The surface this binder covers is made of a short helical stretch and the loops around it, including the target's C-terminal tail, and it mixes nonpolar side chains with histidines, charged groups and exposed backbone. It belongs to a uracil-DNA glycosylase-like domain-containing protein from Alphaproteobacteria. The binder is a helical miniprotein of 83 residues. Nothing here is measured in a laboratory: every structure and every outcome is a computed prediction.

Target sequence: MILPDHLAPGLDIVFCGTAAGTASARRGHYYAGPGNRFWPLLAETGLTPHRLRPEDDHLLPSLGLGLTDLAKTASGADAAIPATAYDPAGLFARLAPLRPLALAFTSLTAARLALGRPEAQAGCLQNDPRLPGCTLWALPSPSALAKSHFRSDPWHQLAAWRPA

Starting binder: SEETRRRLRRLVDEWFDKNVPKDKLPTFEEFFELRKKARRARREDFEKYGLTPEEQKLLKRMMNLEMAELYDKIYEREQREKQ

Predicted starting complex, target first:
């Protein structure tokens, strides 16, 4: 397992990427690549009370947020991840008993792979019977590599959706 | 205002004094029950005091920071016990 899950019962939002990036795997913390927008986006949208560092990733459940990945045993850029490392069934098995209010994929690639929906677009998605009562989201990737195509609107929409 | 900030700080401190034992850290399960209770208490204070949106954000921030600090202590204890 490259990065441990940071999960608990009854979270508001669980964030799920494809796999840990190279820098994140090396540092042992989520979204630790240089220029990654994840942590500043959480603060800017108000999902966290201030900007947290990657080393604070273990604290997210105390704030009602969770962290996992679709591939737990591989790391690197999406192109470097073998297709057999993606484990949608394992993801849903870990999340279903926890009953999160929302599952937010941190890239369109993660959403499309996890849900089997190659046409999924950014924003709130159609529900999935494997997670009853869980609202699904696809978010533009916060990675520095996606910076030129980045749109923050779905991140702000998720934050506005979140119960107070 | 500085007076509003002090009032909200007192509300937060009093809630934690009443609800979190000083001599024993909660378990993770107890923490998440406390978190639910804290969230309910904060929402009730929104309604009771008619807080502005800015004041609601401040109360939420104060409660969340205290909860995160408590959680970090629990997490550190659990990591030590795994070693």
């Amino acid at each position: 397992m490259i990065l441990p899950d940071h999960l608990a019962p009854g979270l508001d939002i669980v964030f799920c990427g494809t796999a840990a990036g190279t820098a994140s795997a090396r540092r042992g913390h989520y979204y630790a690549g240089p220029g990654n927008r994840f942590w500043p986006l959480l603060a800017e949208t108000g999902l966290t009370p201030h900007r947290l560092r990657p080393e604070d990733d273990h604290l997210l459940p105390s704030l009602g947020l969770g962290l996992t990945d679709l591939a737990k045993t591989a790391s690197g850029a999406d192109a470097a991840i073998p297709a057999t490392a993606y484990d949608p069934a394992g993801l849903f098995a870990r999340l279903a008993p926890l009953r999160p209010l929302a599952l937010a994929f941190t890239s369109l690639t993660a959403a499309r792979l996890a849900l089997g929906r190659p046409e999924a677009q950014a924003g709130c998605l159609q529900n999935d019977p494997r997670l009853p009562g869980c609202t699904l989201w696809a978010l533009p990737s916060p990675s520095a590599l996606a910076k030129s195509h980045f749109r923050s609107d779905p991140w702000h929409q998720l934050a506005a959706w979140r119960p107070a | 205002s500085e007076e509003t900030r002090r009032r909200l700080r007192r509300l937060v401190d009093e809630w934690f004094d009443k609800n979190v034992p000083k001599d024993k850290l909660p378990t993770f399960e107890e923490f998440f029950e406390l978190r639910k209770k804290a969230r309910r208490a904060r929402r009730e204070d929104f309604e009771k005091y008619g807080l502005t949106p800015e004041e609601q954000k401040l109360l939420k921030r104060m409660m969340n920071l205290e909860m995160a600090e408590l959680y970090d202590k629990i997490y550190e204890r659990e990591q030590r016990e795994k070693q």

Binder helices 2 and 3 face the target. Each round makes one or more replacements in the parent sequence, meaning the best design so far, and is judged against it.

Problem 1. The ring of binder F31, in helix 2, rests against target S62. What follows from F to V at position 31?

Solution. The variant is a far poorer predicted binder, with no reliable placement on the target. Valine is short and branches close to the backbone, so it probably cannot cover S62 as the ring does. F31 stays.

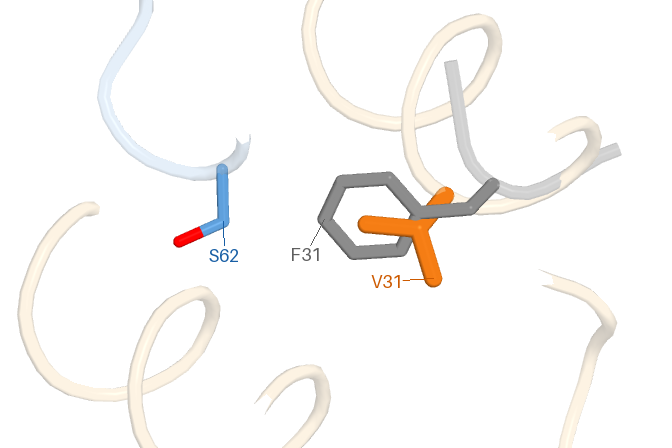
F to V at binder position 31 beside target S62, with the old side chain gray, the new one orange and target residues blue, as in all the close-ups. Here and below, any dashes link polar atoms that lie close in one sampled model; the text goes by what most predictions agree on, which may be fewer bonds.

Problem 2. In helix 3, binder Y71 lies against target L59 and S62, while binder D72 hydrogen-bonds to target H58 and touches L59. What is the effect of Y to H at position 71 with D to E at position 72?

Solution. The modelled interaction gets much weaker, and the binder docks differently. H71 hydrogen-bonds to target H50 and S62 and touches L63, while E72 lies against H50. The new bonds apparently do not make up for leaving H58 and L59, though the two replacements cannot be judged separately.

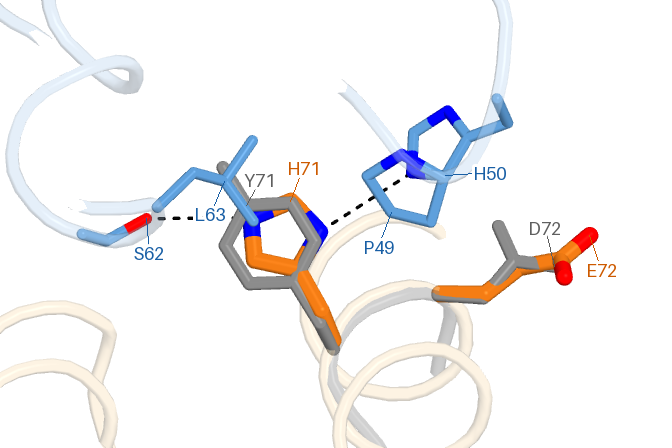
Y to H at position 71 and D to E at position 72 near target P49, H50, S62 and L63, with the old binder overlaid on the new pose.

Problem 3. Binder R35, in helix 2, hydrogen-bonds to the backbone of target S62 and L63, close to the like charge of target R162. Binder N64, in helix 3, touches L63. How does R to T at position 35 fare alongside N to V at position 64?

Solution. This pair makes a much poorer predicted binder, with no trustworthy pose. Threonine probably cannot reach the backbone oxygens that arginine uses, and valine is ill suited to a helix. Either could be responsible.

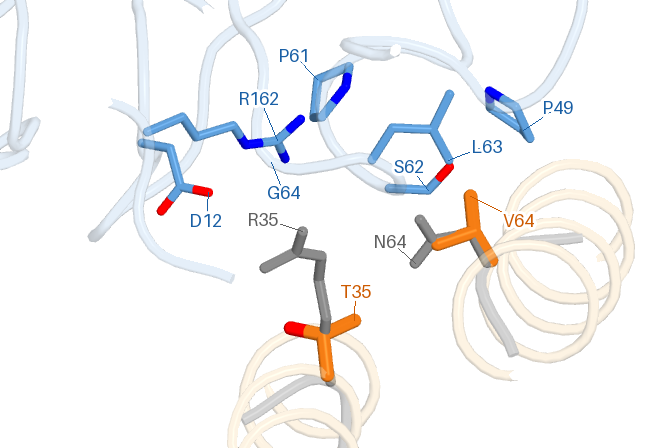
R to T at position 35 and N to V at position 64, overlaid on the parent's pose near target D12, P49, S62, L63 and R162.

Problem 4. Binder F32, in helix 2, sits against target A8 and P61. What does F to M at position 32 do?

Solution. The modelled interaction becomes far weaker. M32 keeps A8 but loses P61. Elsewhere, binder R35 gains a salt bridge to target D12 and binder Y71 reaches P61, without rescuing the design. Aromatic rings stack well on proline, so shape probably matters here as well as hydrophobicity.

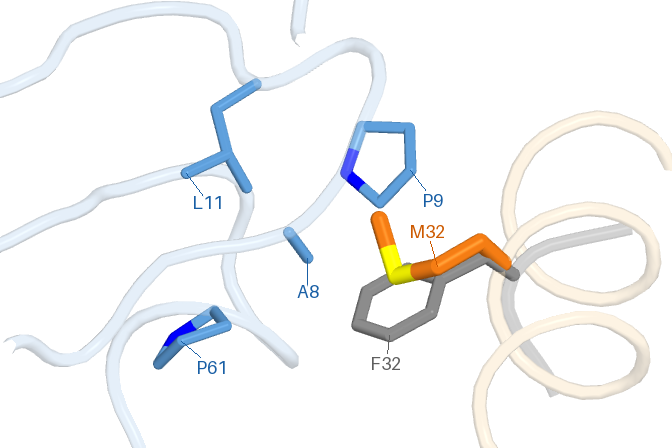
F to M at position 32, with target A8, P9, L11 and P61.

Problem 5. Binder A68, in helix 3, only grazes target L59, S62 and L63. How does the design respond to A to G at position 68?

Solution. It becomes a far poorer predicted binder. G68 still brushes L59 and S62 but not L63, and binder L65 loses its contact with target P49. Such light contacts hardly explain so large a drop. Glycine may leave a small cavity and loosen the helix.

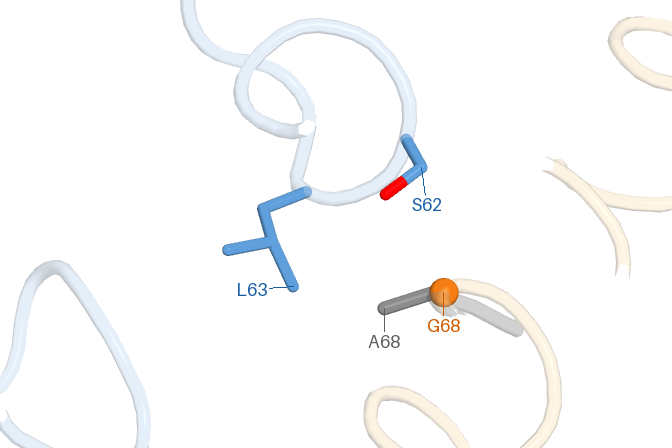
A to G at position 68, with target S62 and L63.

Problem 6. Binder F32 still spans target A8 and P61 in the parent sequence. What comes of F to S at position 32?

Solution. The modelled interaction gets weaker and the binder shifts. S32 touches target S62 instead, binder F31 leaves S62, and R35 gives up its backbone hydrogen bonds. New contacts form from binder F28 to target L59, K60 to A164, and R35 to D12. The ring likely helps hold helix 2 in register, although the contacts do not explain why serine costs less than methionine.

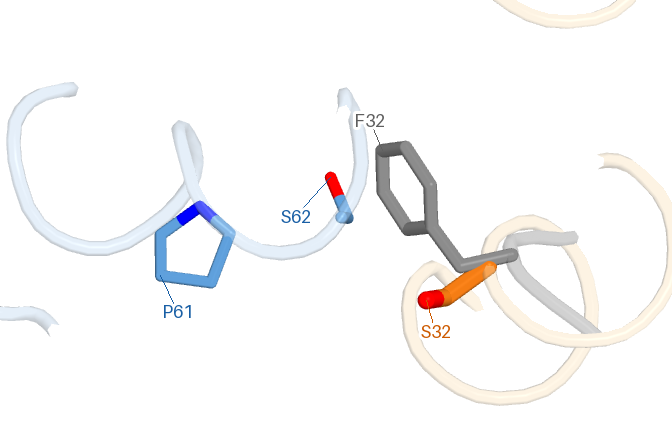
F to S at position 32 near target P61 and S62, with the old binder overlaid on the new pose.

Problem 7. Binder F31 covers target S62, and binder N64 touches target L63. What happens with F to Q at position 31 and N to E at position 64?

Solution. The result is a much poorer predicted binder that finds no dependable pose. Losing the ring may be enough, given round 1, but the contribution of E64 is unknown.

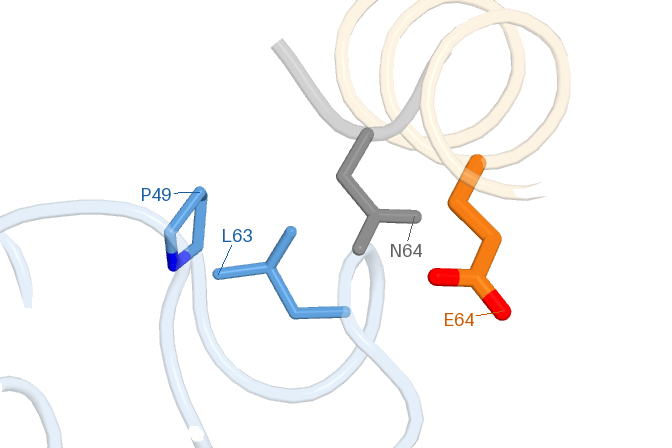
N to E at position 64, with target P49 and L63.

Problem 8. Binder R35 bonds to the backbone of target S62 and L63. One helical turn along, binder R39 forms a salt bridge with target D12 and hydrogen-bonds to the backbone of P163 and A164, near R162. What about R to K at position 35 plus R to V at position 39?

Solution. The modelled interaction weakens sharply, and no credible pose emerges. Lysine keeps the charge but lacks arginine's broad, flat array of hydrogen-bond donors, while valine offers neither charge nor donors. Both losses plausibly matter, in unknown proportion.

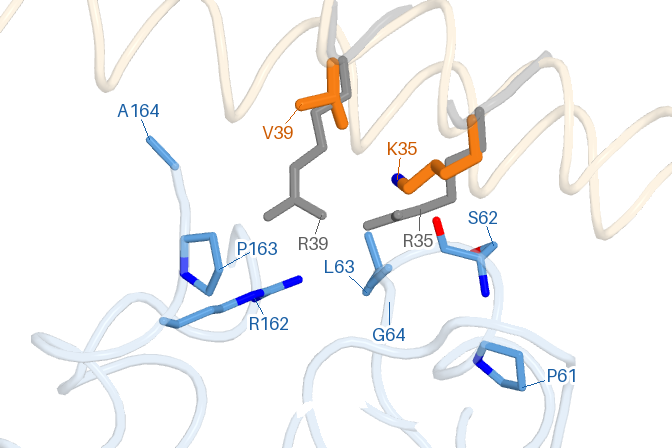
R to K at position 35 and R to V at position 39, overlaid on the parent's pose near target S62, L63, R162, P163 and A164.

Problem 9. Binder R43, further along helix 2, hydrogen-bonds to the backbone of target A164, the chain's last residue, while R35 engages S62 and L63. How does R to Y at position 35 with R to E at position 43 compare?

Solution. It is a far poorer predicted binder and cannot be placed with confidence. Tyrosine is unlikely to reproduce arginine's bonds, and glutamate may be repelled by the target's terminal carboxylate. This round does not separate the two.

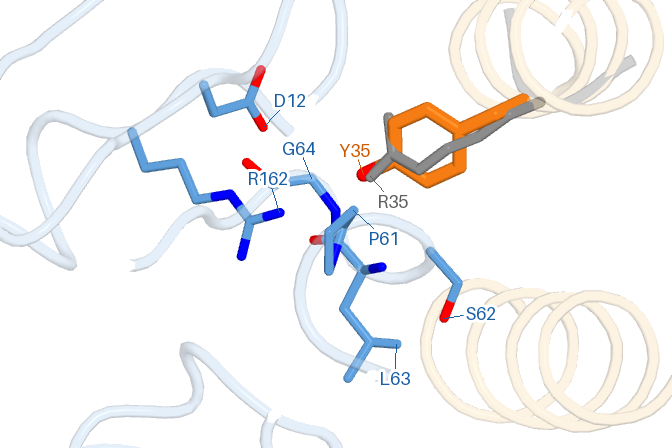
R to Y at position 35, overlaid on the parent's pose near target D12, S62, L63 and R162.

Problem 10. Binder L65, in helix 3, leans on target P49. What results from L to I at position 65?

Solution. The modelled interaction gets stronger. I65 keeps P49 and also contacts target H50. Isoleucine has the same size as leucine but branches nearer the backbone, which probably fits this loop more closely. The replacement enters the parent sequence.

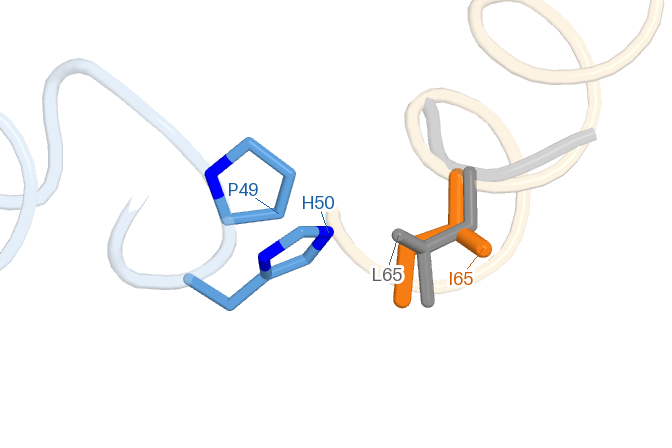
L to I at position 65, with target P49 and H50.

Problem 11. Binder Y75, in helix 3, lies against target H58, and binder R35 bonds to the backbone of target S62 and L63. What is the outcome of R to P at position 35 with Y to F at position 75?

Solution. The variant is a much poorer predicted binder, lacking any reliable pose. Proline removes the hydrogen-bond donors and tends to break helices, so it is the likelier cause. F75 loses only a hydroxyl, but is not tested alone.

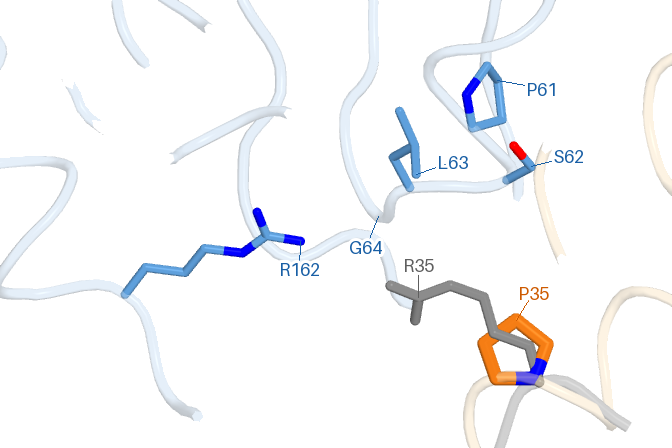
R to P at position 35, overlaid on the parent's pose near target P61, S62, L63 and R162.

Problem 12. In helix 3, binder N64 touches target L63, and binder M67 just skims target S62. What do N to D at position 64 and M to H at position 67 do together?

Solution. They give a better predicted binder, and both are carried forward. D64 contacts target P49 as well as L63, while H67 still only skims S62. Aspartate keeps asparagine's compact shape and might steady the helix by pairing with binder K60 or R61, but neither replacement can be credited alone.

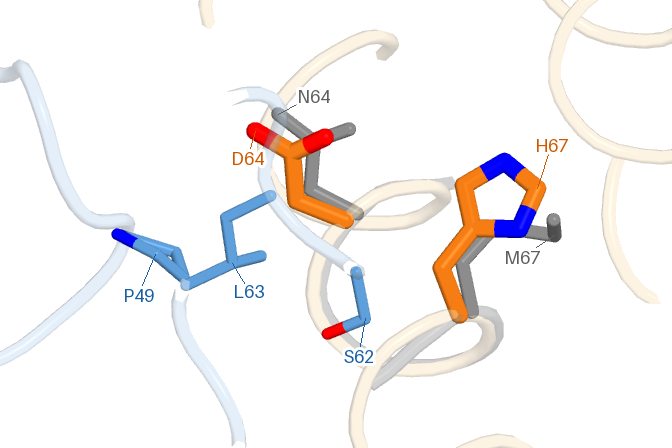
N to D at position 64 and M to H at position 67, with target P49, S62 and L63.

Problem 13. Binder R10, in helix 1, has no lasting contact with the target, and binder R61, in helix 3, rests on target P49. What follows from R to K at both positions 10 and 61?

Solution. The modelled interaction is about unchanged, so the parent sequence stands. K10 makes no steady contact, K61 keeps P49, and binder R42 gains a hydrogen bond to the backbone of target A164. Both replacements preserve charge and a long side chain, which may be all these sites need.

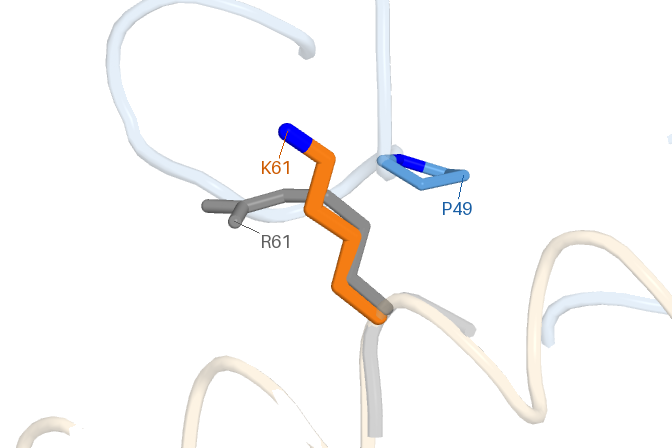
R to K at position 61, with target P49.

Problem 14. With binder F32 against target A8 and P61, what is the effect of F to E at position 32?

Solution. This is a poorer predicted binder. E32 makes only glancing contact with target A8 and P9. Binder R35 loses its bonds to the S62 and L63 backbone and moves away from R162. Like methionine and serine, glutamate fails to keep P61, which suggests that the ring itself suits this nonpolar patch.

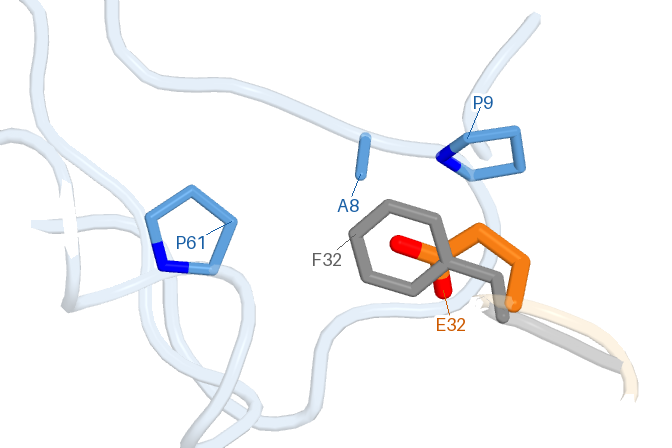
F to E at position 32, with target A8, P9 and P61.

Problem 15. Binder R61 lies on target P49. What does R to K at position 61 do by itself?

Solution. The variant is an equally good predicted binder, or nearly so, and is not adopted. K61 again touches P49, and binder R42 again bonds to the A164 backbone. The proline probably needs only the hydrocarbon stem that arginine and lysine share.

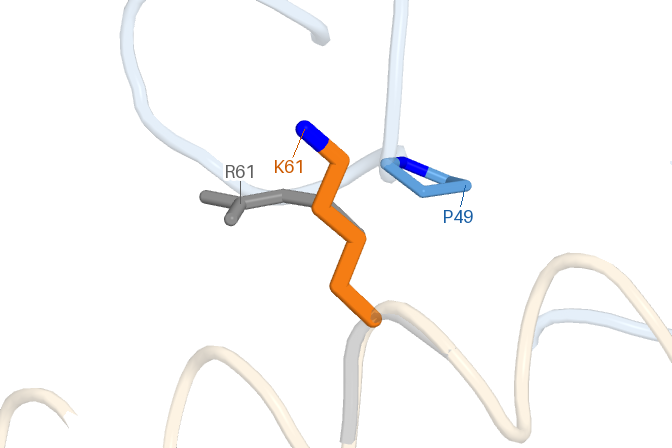
The single replacement R to K at position 61, beside target P49.

Problem 16. Binder R35 bonds to the backbone of target S62 and L63, while binder R42, also in helix 2, has only slight contact with target A164. How does R to S at position 35 fare with R to W at position 42?

Solution. The modelled interaction gets far weaker, with no convincing pose. Serine is probably too short to bridge the gap, and tryptophan may crowd the target's tail. Every variant lacking R35 loses its pose, which implicates that arginine, though each also carries a second replacement.

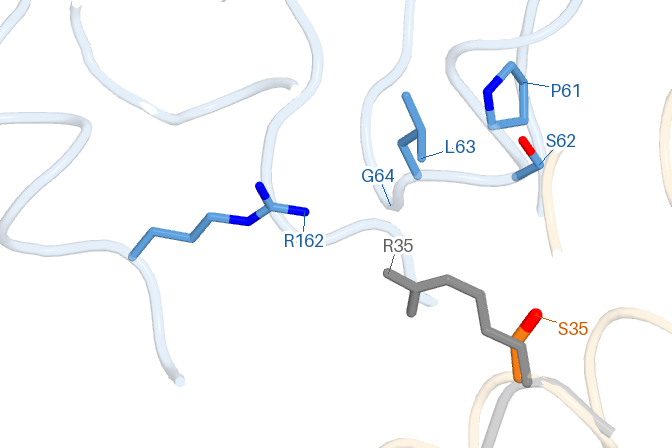
R to S at position 35, with target P61, S62, L63 and R162.

Problem 17. Binder A68 sits in light contact with target L59, S62 and L63. What happens with A to T at position 68?

Solution. The design is a much poorer predicted binder. T68 presses on L59 and hydrogen-bonds to S62. Binder Y71 gains contacts with target H58 and binder K60 reaches A164, but R39 loses its bond to the P163 backbone. Since glycine also fares badly, alanine probably offers the size and helix preference this tight spot needs.

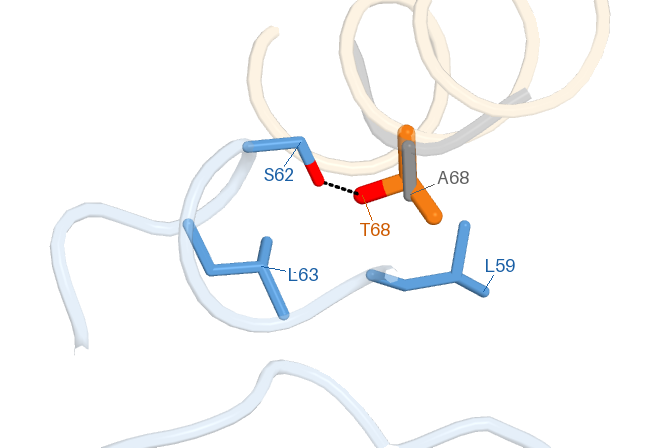
A to T at position 68, with target L59, S62 and L63.

The best design overall comes from round 12. It carries L to I at position 65, N to D at position 64 and M to H at position 67, and is a better predicted binder than the start, with a confidently modelled interface.

Final binder: SEETRRRLRRLVDEWFDKNVPKDKLPTFEEFFELRKKARRARREDFEKYGLTPEEQKLLKRMMDIEHAELYDKIYEREQREKQ

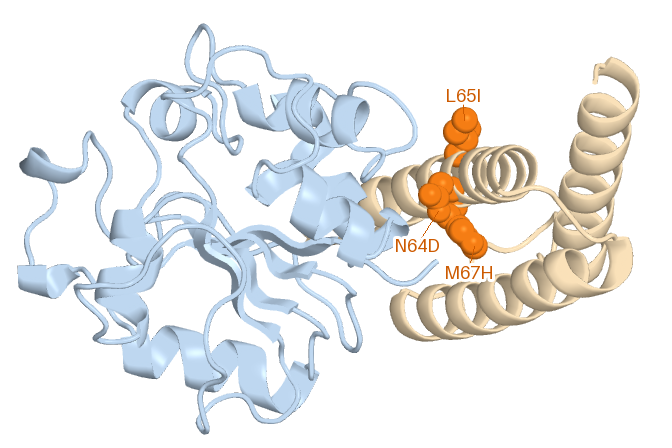
The whole final complex, with the target pale blue, the binder pale orange and the side chains that differ from the start as orange spheres.

On binder helix 2, the predictions favor aromatic rings at positions 31 and 32, covering target S62 and the A8 and P61 patch. They also favor keeping the arginines: R35 for the backbone of target S62 and L63, R39 for D12 and the tail, and R43 for A164. The evidence for these arginines comes only from paired replacements.

On helix 3, the predictions favor isoleucine at position 65 against target P49 and H50, alanine at 68, and D64 together with H67. Position 61 accepts either arginine or lysine. Binder Y71, D72 and Y75 cover target H58, L59 and S62 and appear worth keeping, though none is tested singly.

The modelled interaction suffers when the rings on helix 2 are removed, when R35 is among the residues replaced, or when position 68 shrinks or grows. Extra hydrogen bonds and salt bridges are no guarantee of a better predicted binder, especially when they displace contacts the parent sequence already makes.